# Binder positions against the intein N-terminal splicing region

Target, intein N-terminal splicing region from Flavobacteriaceae: MKKLLVFTLIFAGTLGTLNAQNIKFKKGDVLIDGVSCLDYTSSSTNAEIITKDGNQTIILKYIRTGVGHNGGLYTKVVFVEQEKSFTSKSYIFNKKLLVKKLLSDAVIVDCGIDESKIDKFIMKYDEGIEETLVRH

Starting design, a 63-residue minibinder: MSPQERRQLRKELIQEFRQVQKALGSKGTHYDEEEIKDAVDFLLRNFEDPEDMRKILRKYVRA

Here is the predicted structure of the unmutated complex.
């Protein structure tokens, strides 16, 4: 019988949004292509991205050592439930960049966190900043 | 950097942000005007070298 209808249309609609996903932060909601996908909080020194069920939290921190180029500014990203983190200064992440990269590397999938992707994500972006700091 | 040079750099960075975003269209990450200004002001507060600011700005848009 005739059952061709499903394949072609889904493919075209979803690809358009994947190439330039619109990510907005509005009133505690992370909107991905207009759909409230995650929760967030934000301040001048950090942001938190939280799954709707409240079970997974990713923290973005802006940290300054006060020493060195640009006041020693770096970002730290913490996967709270996994007790894993990375640091970067070649990427000074903002919330939008972080969510975009998490989507691109399939750490965020279906408005949830795929924990199996976290180690590879960390390996890609970690610069080990805190391991190189000099204590005074 | 003088306050006047900082104000001029701010204008240039905002304009560059708009230009790179427009050129990328659907390939880039969309920032509205408030988000652009906030990102540029963050860069000006936290970086000393304008070229470092431009590198990070481009990473924001091209991501």
């Amino acid at each position: 019988m005739k059952k061709l209808l499903v394949f072609t249309l889904i493919f075209a609609g979803t690809l358009g949004t994947l190439n330039a996903q619109n990510i907005k932060f509005k009133k505690g909601d992370v909107l991905i292509d207009g759909v409230s996908c995650l929760d967030y909080t934000s301040s001048s020194t950090n942001a938190e991205i939280i799954t709707k069920d409240g079970n997974q939290t990713i923290i973005l921190k802006y940290i300054r050592t006060g020493v060195g180029h640009n006041g020693g500014l770096y970002t730290k990203v913490v996967f709270v439930e996994q007790e894993k983190s990375f640091t970067s200064k070649s990427y000074i992440f903002n919330k939008k960049l972080l969510v975009k990269k998490l989507l691109s590397d399939a750490v965020i999938v279906d408005c949830g966190i795929d924990e199996s992707k976290i180690d590879k994500f960390i390996m890609k972006y970690d610069e080990g900043i805190e391991e190189t700091l000099v204590r005074h | 950097m003088s306050p006047q040079e900082r104000r001029q750099l701010r204008k240039e960075l905002i304009q560059e942000f708009r230009q790179v975003q427009k050129a990328l269209g659907s390939k880039g990450t969309h920032y509205d005007e408030e988000e652009i200004k906030d990102a540029v002001d963050f860069l000006l507060r936290n970086f000393e070298d304008p070229e470092d600011m431009r590198k990070i700005l481009r990473k924001y848009v091209r991501a």

Every structure and every outcome on this page was computed, with binding effects judged from modelled complexes, and nothing here was measured.

## Helix 2 and the loops around it

The first mutant combined E35R and F42Y, both in the binder's helix 2. It was predicted to be strongly deleterious, so the starting design stayed the running best. E35 had formed salt bridges with the target's K24 and K96, while F42 had packed on the target's Y62 and I92. The mutant's modelled pose was too uncertain to read contacts from. Arginine probably repelled the two lysines that glutamate had attracted, though the effect of F42Y was not separated.

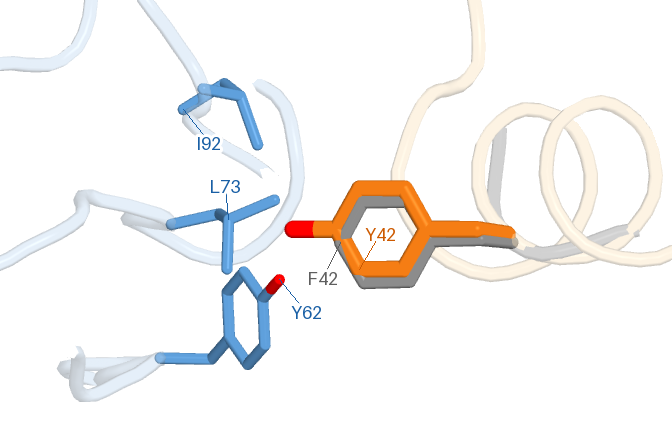
F42Y laid onto the earlier design's pose, with the old side chain in gray, the new one in orange and the target's Y62, L73 and I92 in blue. In every panel, a dashed line is a polar contact in that particular model; only those that persist from model to model count as bonds in the text.

The next mutant carried G28R and E48P, in loops on either side of helix 2. Predicted affinity was much lower, and neither edit was kept. G28 had made no steady contact with the target, whereas the backbone of E48 had hydrogen-bonded to the target's N70. No reliable pose came out for the mutant. Proline restricts the backbone, which may have cost that bond.

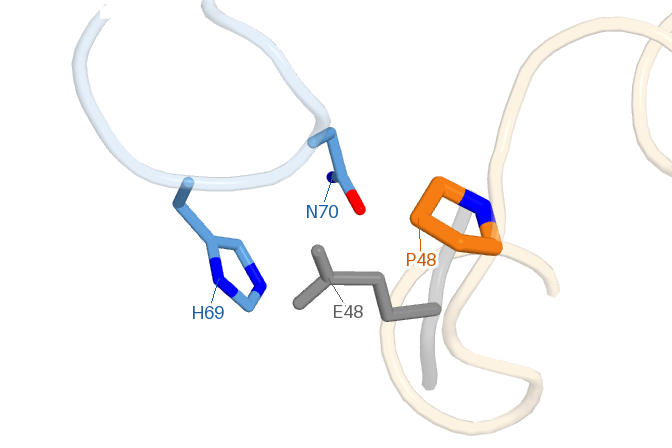
E48P beside the target's H69 and N70.

E48W was then paired with D52N, which sits early in helix 3. The pair was predicted to diminish binding, and the running best was unchanged. Before the edits, E48 had its backbone hydrogen bond to the target's N70, and the side chain of D52 had hydrogen-bonded to the target's H69. Again the model gave no trustworthy placement. Tryptophan's bulk may have fitted poorly beside N70, but the two edits cannot be told apart.

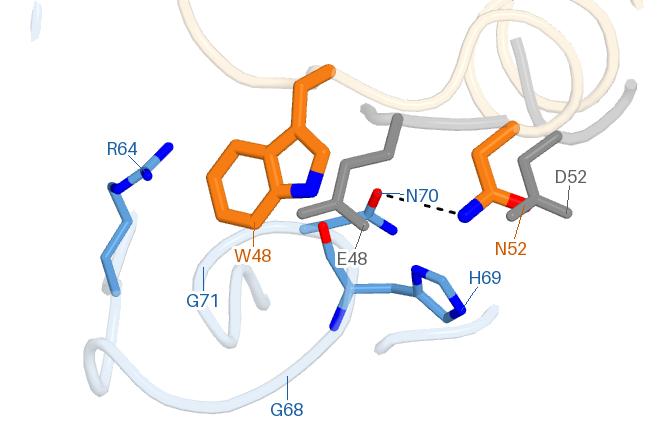
E48W and D52N near the target's R64, G68, H69, N70 and G71.

## Helices 2 and 3 against the I92–N94 loop

F42W in helix 2 and Y60W in helix 3 were made together. This mutant was predicted to boost binding and became the running best. W42 still packed on the target's Y62 and I92. W60 kept its side-chain hydrogen bond to the backbone of I92 and its packing on N94, but lost contact with L97. The binder's F47 and K59 also lost packing, on I92 and Y91 respectively. A count of contacts therefore does not explain the gain; the larger aromatic surfaces may have helped.

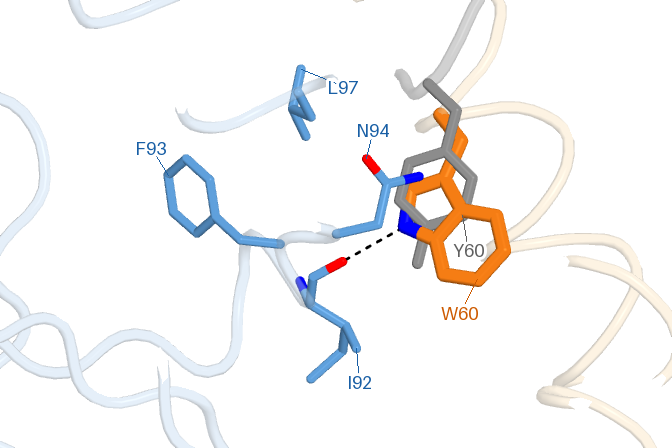
Y60W with the target's I92, F93, N94 and L97.

Two helix 3 edits followed, D52P and W60E. Together they were predicted to destabilize the complex severely, and the running best stood. By now D52 hydrogen-bonded to the target's H69 and N70 and packed on H69, while W60 held the I92 backbone and packed on N94. None of this could be traced in the mutant, whose pose was unreliable. Proline is poorly suited to the middle of a helix, which may have contributed, as may the loss of the aromatic ring.

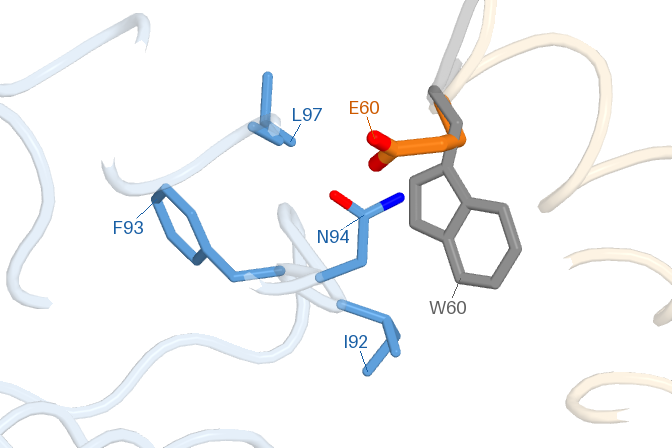
W60E laid onto the earlier design's pose, with the target's I92, F93, N94 and L97.

D32A, in the loop before helix 2, was combined with D52Y. The mutant was predicted to be highly deleterious and was not carried forward. D32 had formed a salt bridge with the target's K24, and D52 had contacted H69 and N70. The modelled pose was again too uncertain to show what replaced them. Alanine has no charge with which to hold K24, a likely part of the loss.

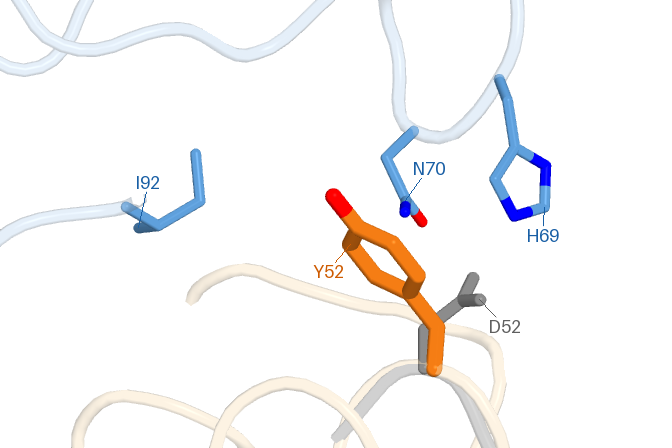
D52Y laid onto the earlier design's pose, with the target's H69, N70 and I92.

The next mutant had I56V and W60Q, one helical turn apart in helix 3. Predicted affinity was far lower, leaving the running best in place. I56 had packed on the target's I92, next to W60's contacts with I92 and N94. No dependable pose was available for comparison. Glutamine is polar and lacks an aromatic ring, so it probably could not replace tryptophan's packing.

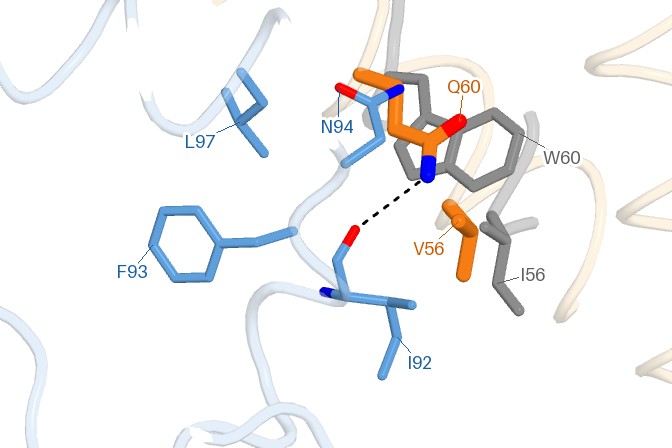
W60Q and I56V near the target's I92, F93, N94 and L97.

E35D and N46A, both in helix 2, were tried next. The pair was predicted to be deleterious, and both edits were dropped. D35 kept a salt bridge with the target's K96 and gained one with K100, but lost K24. N46 had hydrogen-bonded to the target's R64 through both backbone and side chain; A46 instead used its backbone to reach K89 and packed there. The whole pose differed, perhaps partly because alanine lacks asparagine's polar side chain.

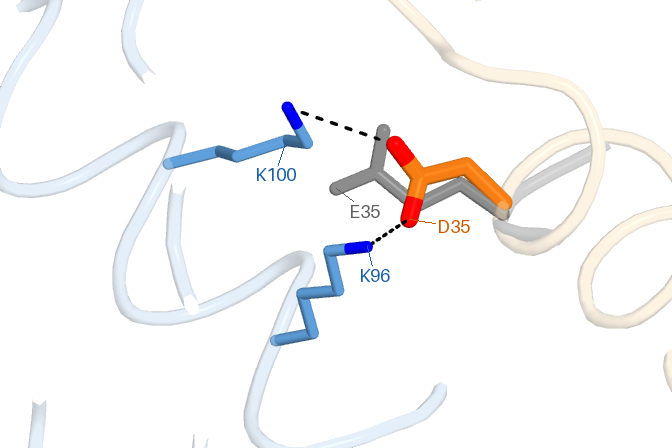
E35D with the old binder laid onto the new pose, beside the target's K96 and K100.

## The C-terminal end beside K100 and K101

R62Q, at the end of helix 3, came with A63G at the last residue. This mutant was predicted to stabilize the complex, and both edits were carried forward. Neither R62 nor Q62 made steady contact with the target. A63 had packed on the target's L97 and hydrogen-bonded through its backbone to K100; the backbone of G63 bonded to Y91 and K101 instead. The binder's K59 also packed on Y91 again. Glycine's flexibility may have allowed the new arrangement.

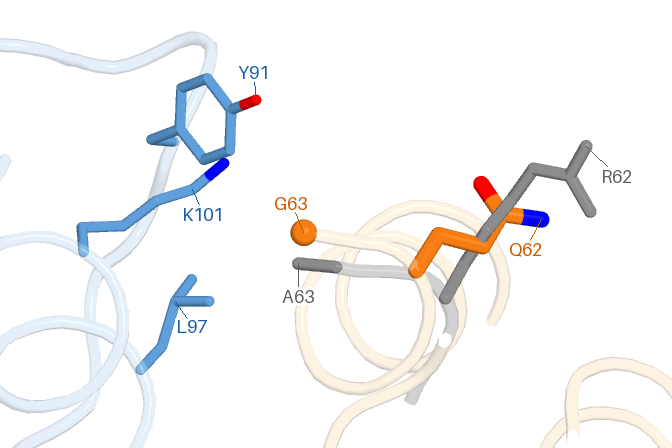
A63G and R62Q with the target's Y91, L97 and K101.

The following mutant changed W42F in helix 2 and G63A at the C-terminus. It was predicted to diminish binding greatly, so the running best remained. F42 still packed on the target's Y62 and I92, but A63 exchanged its backbone bonds to Y91 and K101 for one to K100, and K59 lost its packing on Y91. Phenylalanine's smaller aromatic surface may also have mattered.

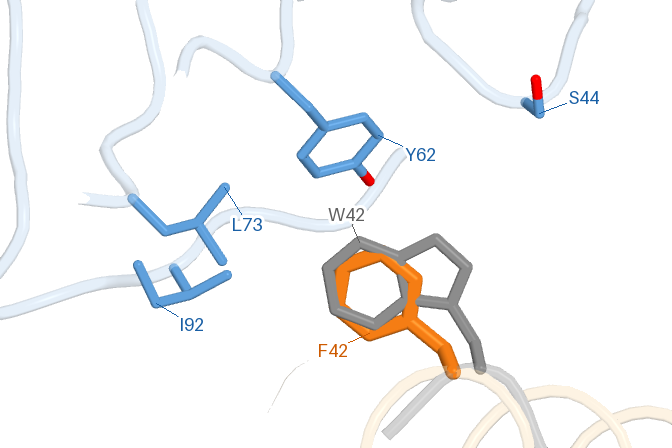
W42F with the target's S44, Y62, L73 and I92.

K59N in helix 3 was then tested with G63A. The predicted effect was deleterious, and neither edit was kept. K59 had used its side chain to bond to the backbone of the target's S90 and had packed on Y91; N59 only grazed S90. A63 returned to packing on L97, with a backbone bond to K100. Asparagine's shorter side chain probably could not span the same distance as lysine's.

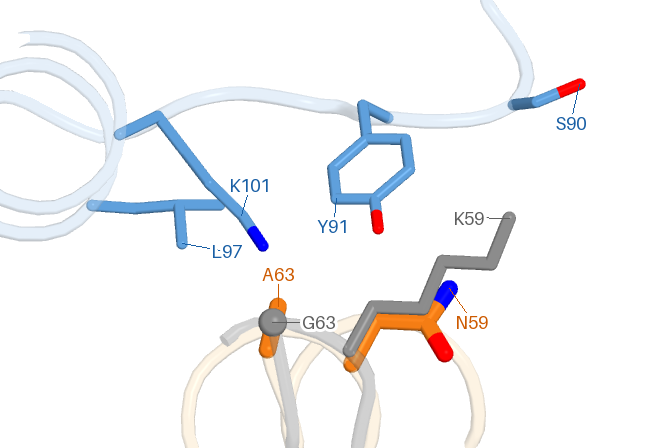
G63A and K59N with the target's S90, Y91, L97 and K101.

## The H69–N70 stretch and the outer loops

D49M, in the loop before helix 3, was joined by D52L. The pair was predicted to be strongly destabilizing, and the running best did not change. D49 had only brushed the target's H69 and N70, while D52 had bonded to both; M49 and L52 made no steady contact. The pose shifted. The binder's A39 gained packing on F93, and W42 gained packing on L73 and a bond to the K89 backbone. However, T29 lost its contacts with K100 and Y31 its bond to N94, and those polar losses may have outweighed the gains.

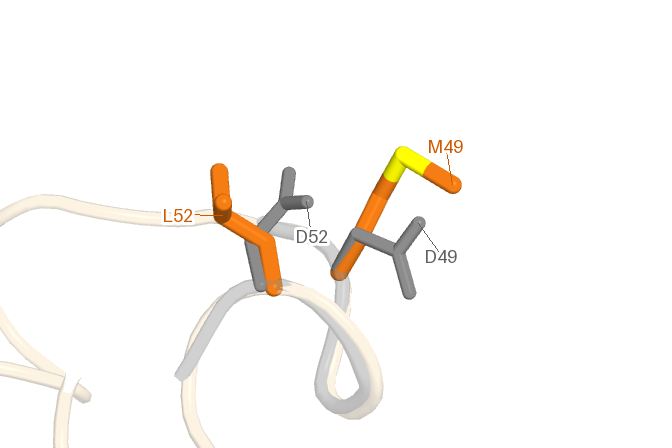
D52L and D49M with the old binder laid onto the new pose, where no target residue is close enough to be drawn.

Y31N, in the loop before helix 2, was paired with G63V. Predicted affinity was far lower, and the edits were set aside. Y31 had hydrogen-bonded to the target's N94 and packed on K96; N31 bonded to K100 instead. V63 packed on the target's Y91 but kept only the backbone bond to K101. The pose changed as well. Asparagine has no aromatic ring with which to replace tyrosine's packing, a probable part of the loss.

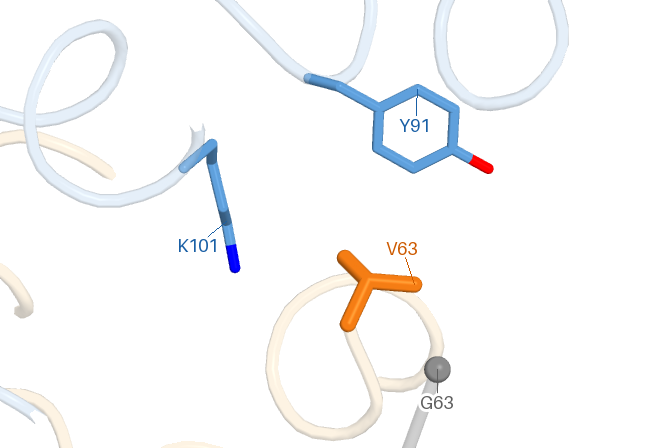
G63V with the old binder laid onto the new pose, beside the target's Y91 and K101.

F47M, in the loop after helix 2, accompanied D52I. The mutant was predicted to be neutral, and the running best was retained. M47 still packed on the target's N70 and L73 but lost I92. I52 kept its packing on H69 without the hydrogen bonds to H69 and N70. Methionine is also hydrophobic, so it may have covered much of phenylalanine's role.

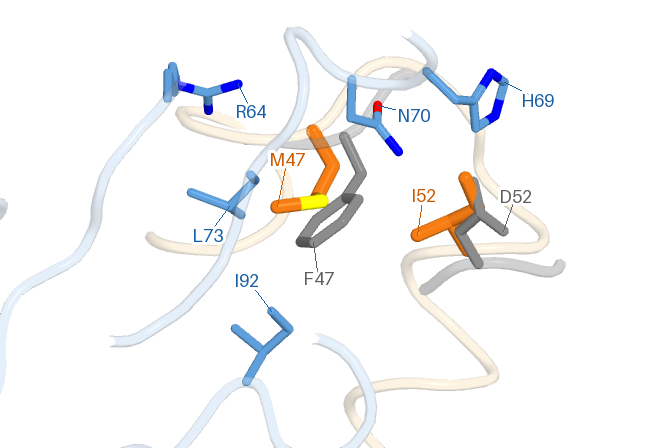
F47M and D52I with the target's R64, H69, N70, L73 and I92.

The next pair was T29D, in the loop before helix 2, and G63F. It was predicted to be severely deleterious and went no further. T29 had packed on the target's K96 and K100 and hydrogen-bonded to K100. D29 formed a salt bridge with K100 but lost K96. F63 merely grazed L97, K100, K101 and Y125, without G63's backbone bonds to Y91 and K101. The large phenylalanine side chain may have disturbed this end.

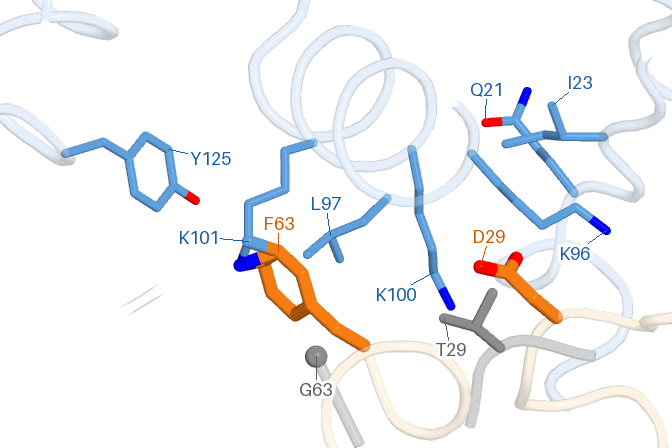
G63F and T29D with the target's Q21, I23, K96, L97, K100, K101 and Y125.

S26E, in the loop between helices 1 and 2, was made with W42F. Binding was predicted to be diminished, and the running best held. S26 had only skimmed the target's A20, and E26 had no steady contact. F42 still packed on the target's Y62 but no longer on I92. With so little contact at position 26, the smaller ring at 42 is the likelier cause.

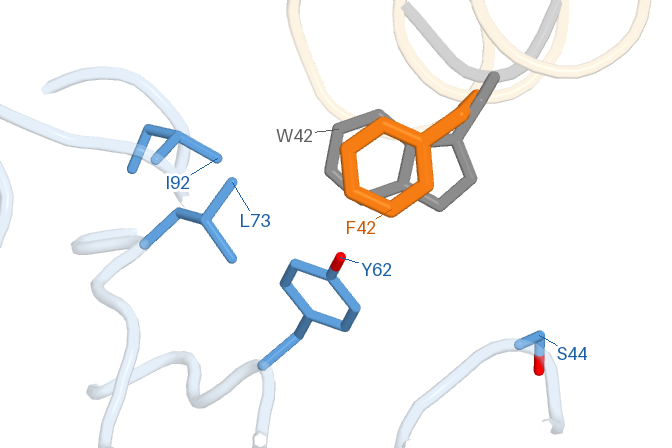
W42F with the target's S44, Y62, L73 and I92.

K27P, in the same loop, was combined with D52L. The pair made no clear difference to predicted affinity, so it was not adopted. K27 had lightly touched the target's K100, while P27 lightly touched A20 and Q21. L52 kept only slight contact with N70. The binder's N46 gained packing on L73, and T29 lost its hydrogen bond to K100. These mixed changes do not clearly explain the flat result.

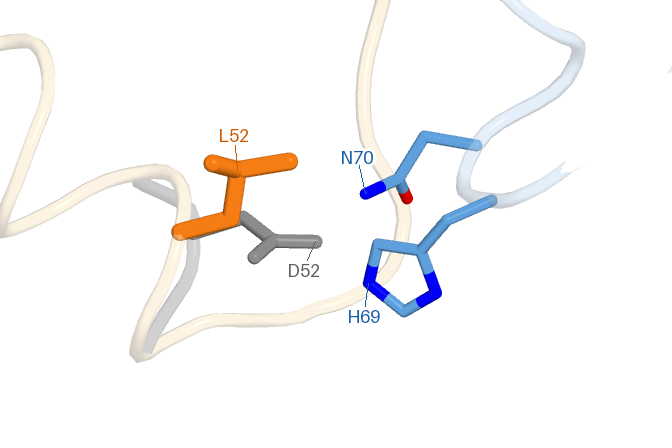
D52L with the target's H69 and N70.

E48R, in the loop after helix 2, was made with I56V in helix 3. The mutant was predicted to be beneficial and became the running best. R48 touched the target's N70 as lightly as E48 had, and V56 still packed on I92. Valine preserved the hydrophobic character at 56, but the listed contacts do not explain the improvement or assign it to either edit.

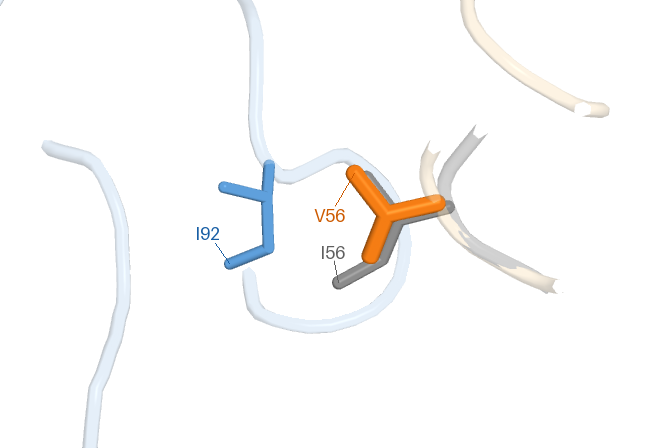
I56V with the target's I92.

## The final design

This last mutant was the overall best, with predicted binding far stronger than the starting design's. It carried F42W, E48R, I56V, Y60W, R62Q and A63G.

Final design: MSPQERRQLRKELIQEFRQVQKALGSKGTHYDEEEIKDAVDWLLRNFRDPEDMRKVLRKWVQG

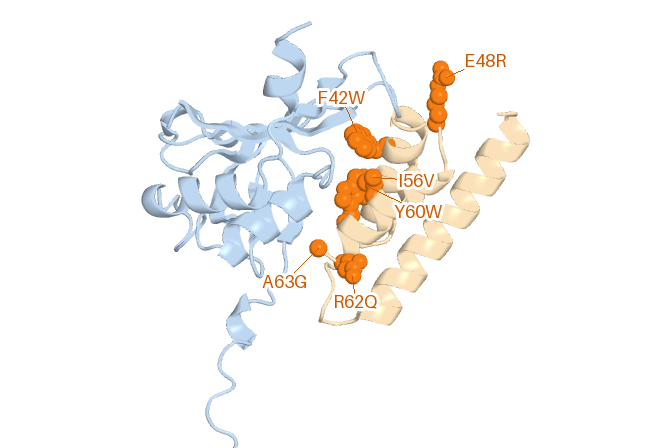
The whole final complex, with the target in pale blue, the binder in pale orange and the side chains that differ from the start as orange spheres.

## What this target wants from a binder

The predictions favor acidic side chains facing the target's lysines: D32 toward K24, and E35 toward K24 and K96. Arginine at 35, alanine at 32 and even aspartate at 35 appeared in weaker mutants, each alongside another edit.

Large aromatics are favored at 42, against Y62 and I92, and at 60, against I92 and N94. The case for tryptophan at 42 is the firmer one, since both returns to phenylalanine scored worse. At 60, glutamate and glutamine are best avoided. Position 56 needs a hydrophobic side chain, and valine is acceptable there.

N46 toward R64, Y31 toward N94 and K96, and K59 toward S90 and Y91 are worth keeping, although their replacements were never tested alone. At 63, glycine is favored over alanine, valine and phenylalanine, with the same reservation.

Position 52 is more forgiving: isoleucine and leucine each appeared in a neutral mutant despite losing hydrogen bonds. Position 47 tolerated methionine. Proline is a poor prospect at 48 or 52, and tryptophan at 48 also looks unpromising, while arginine is acceptable at 48.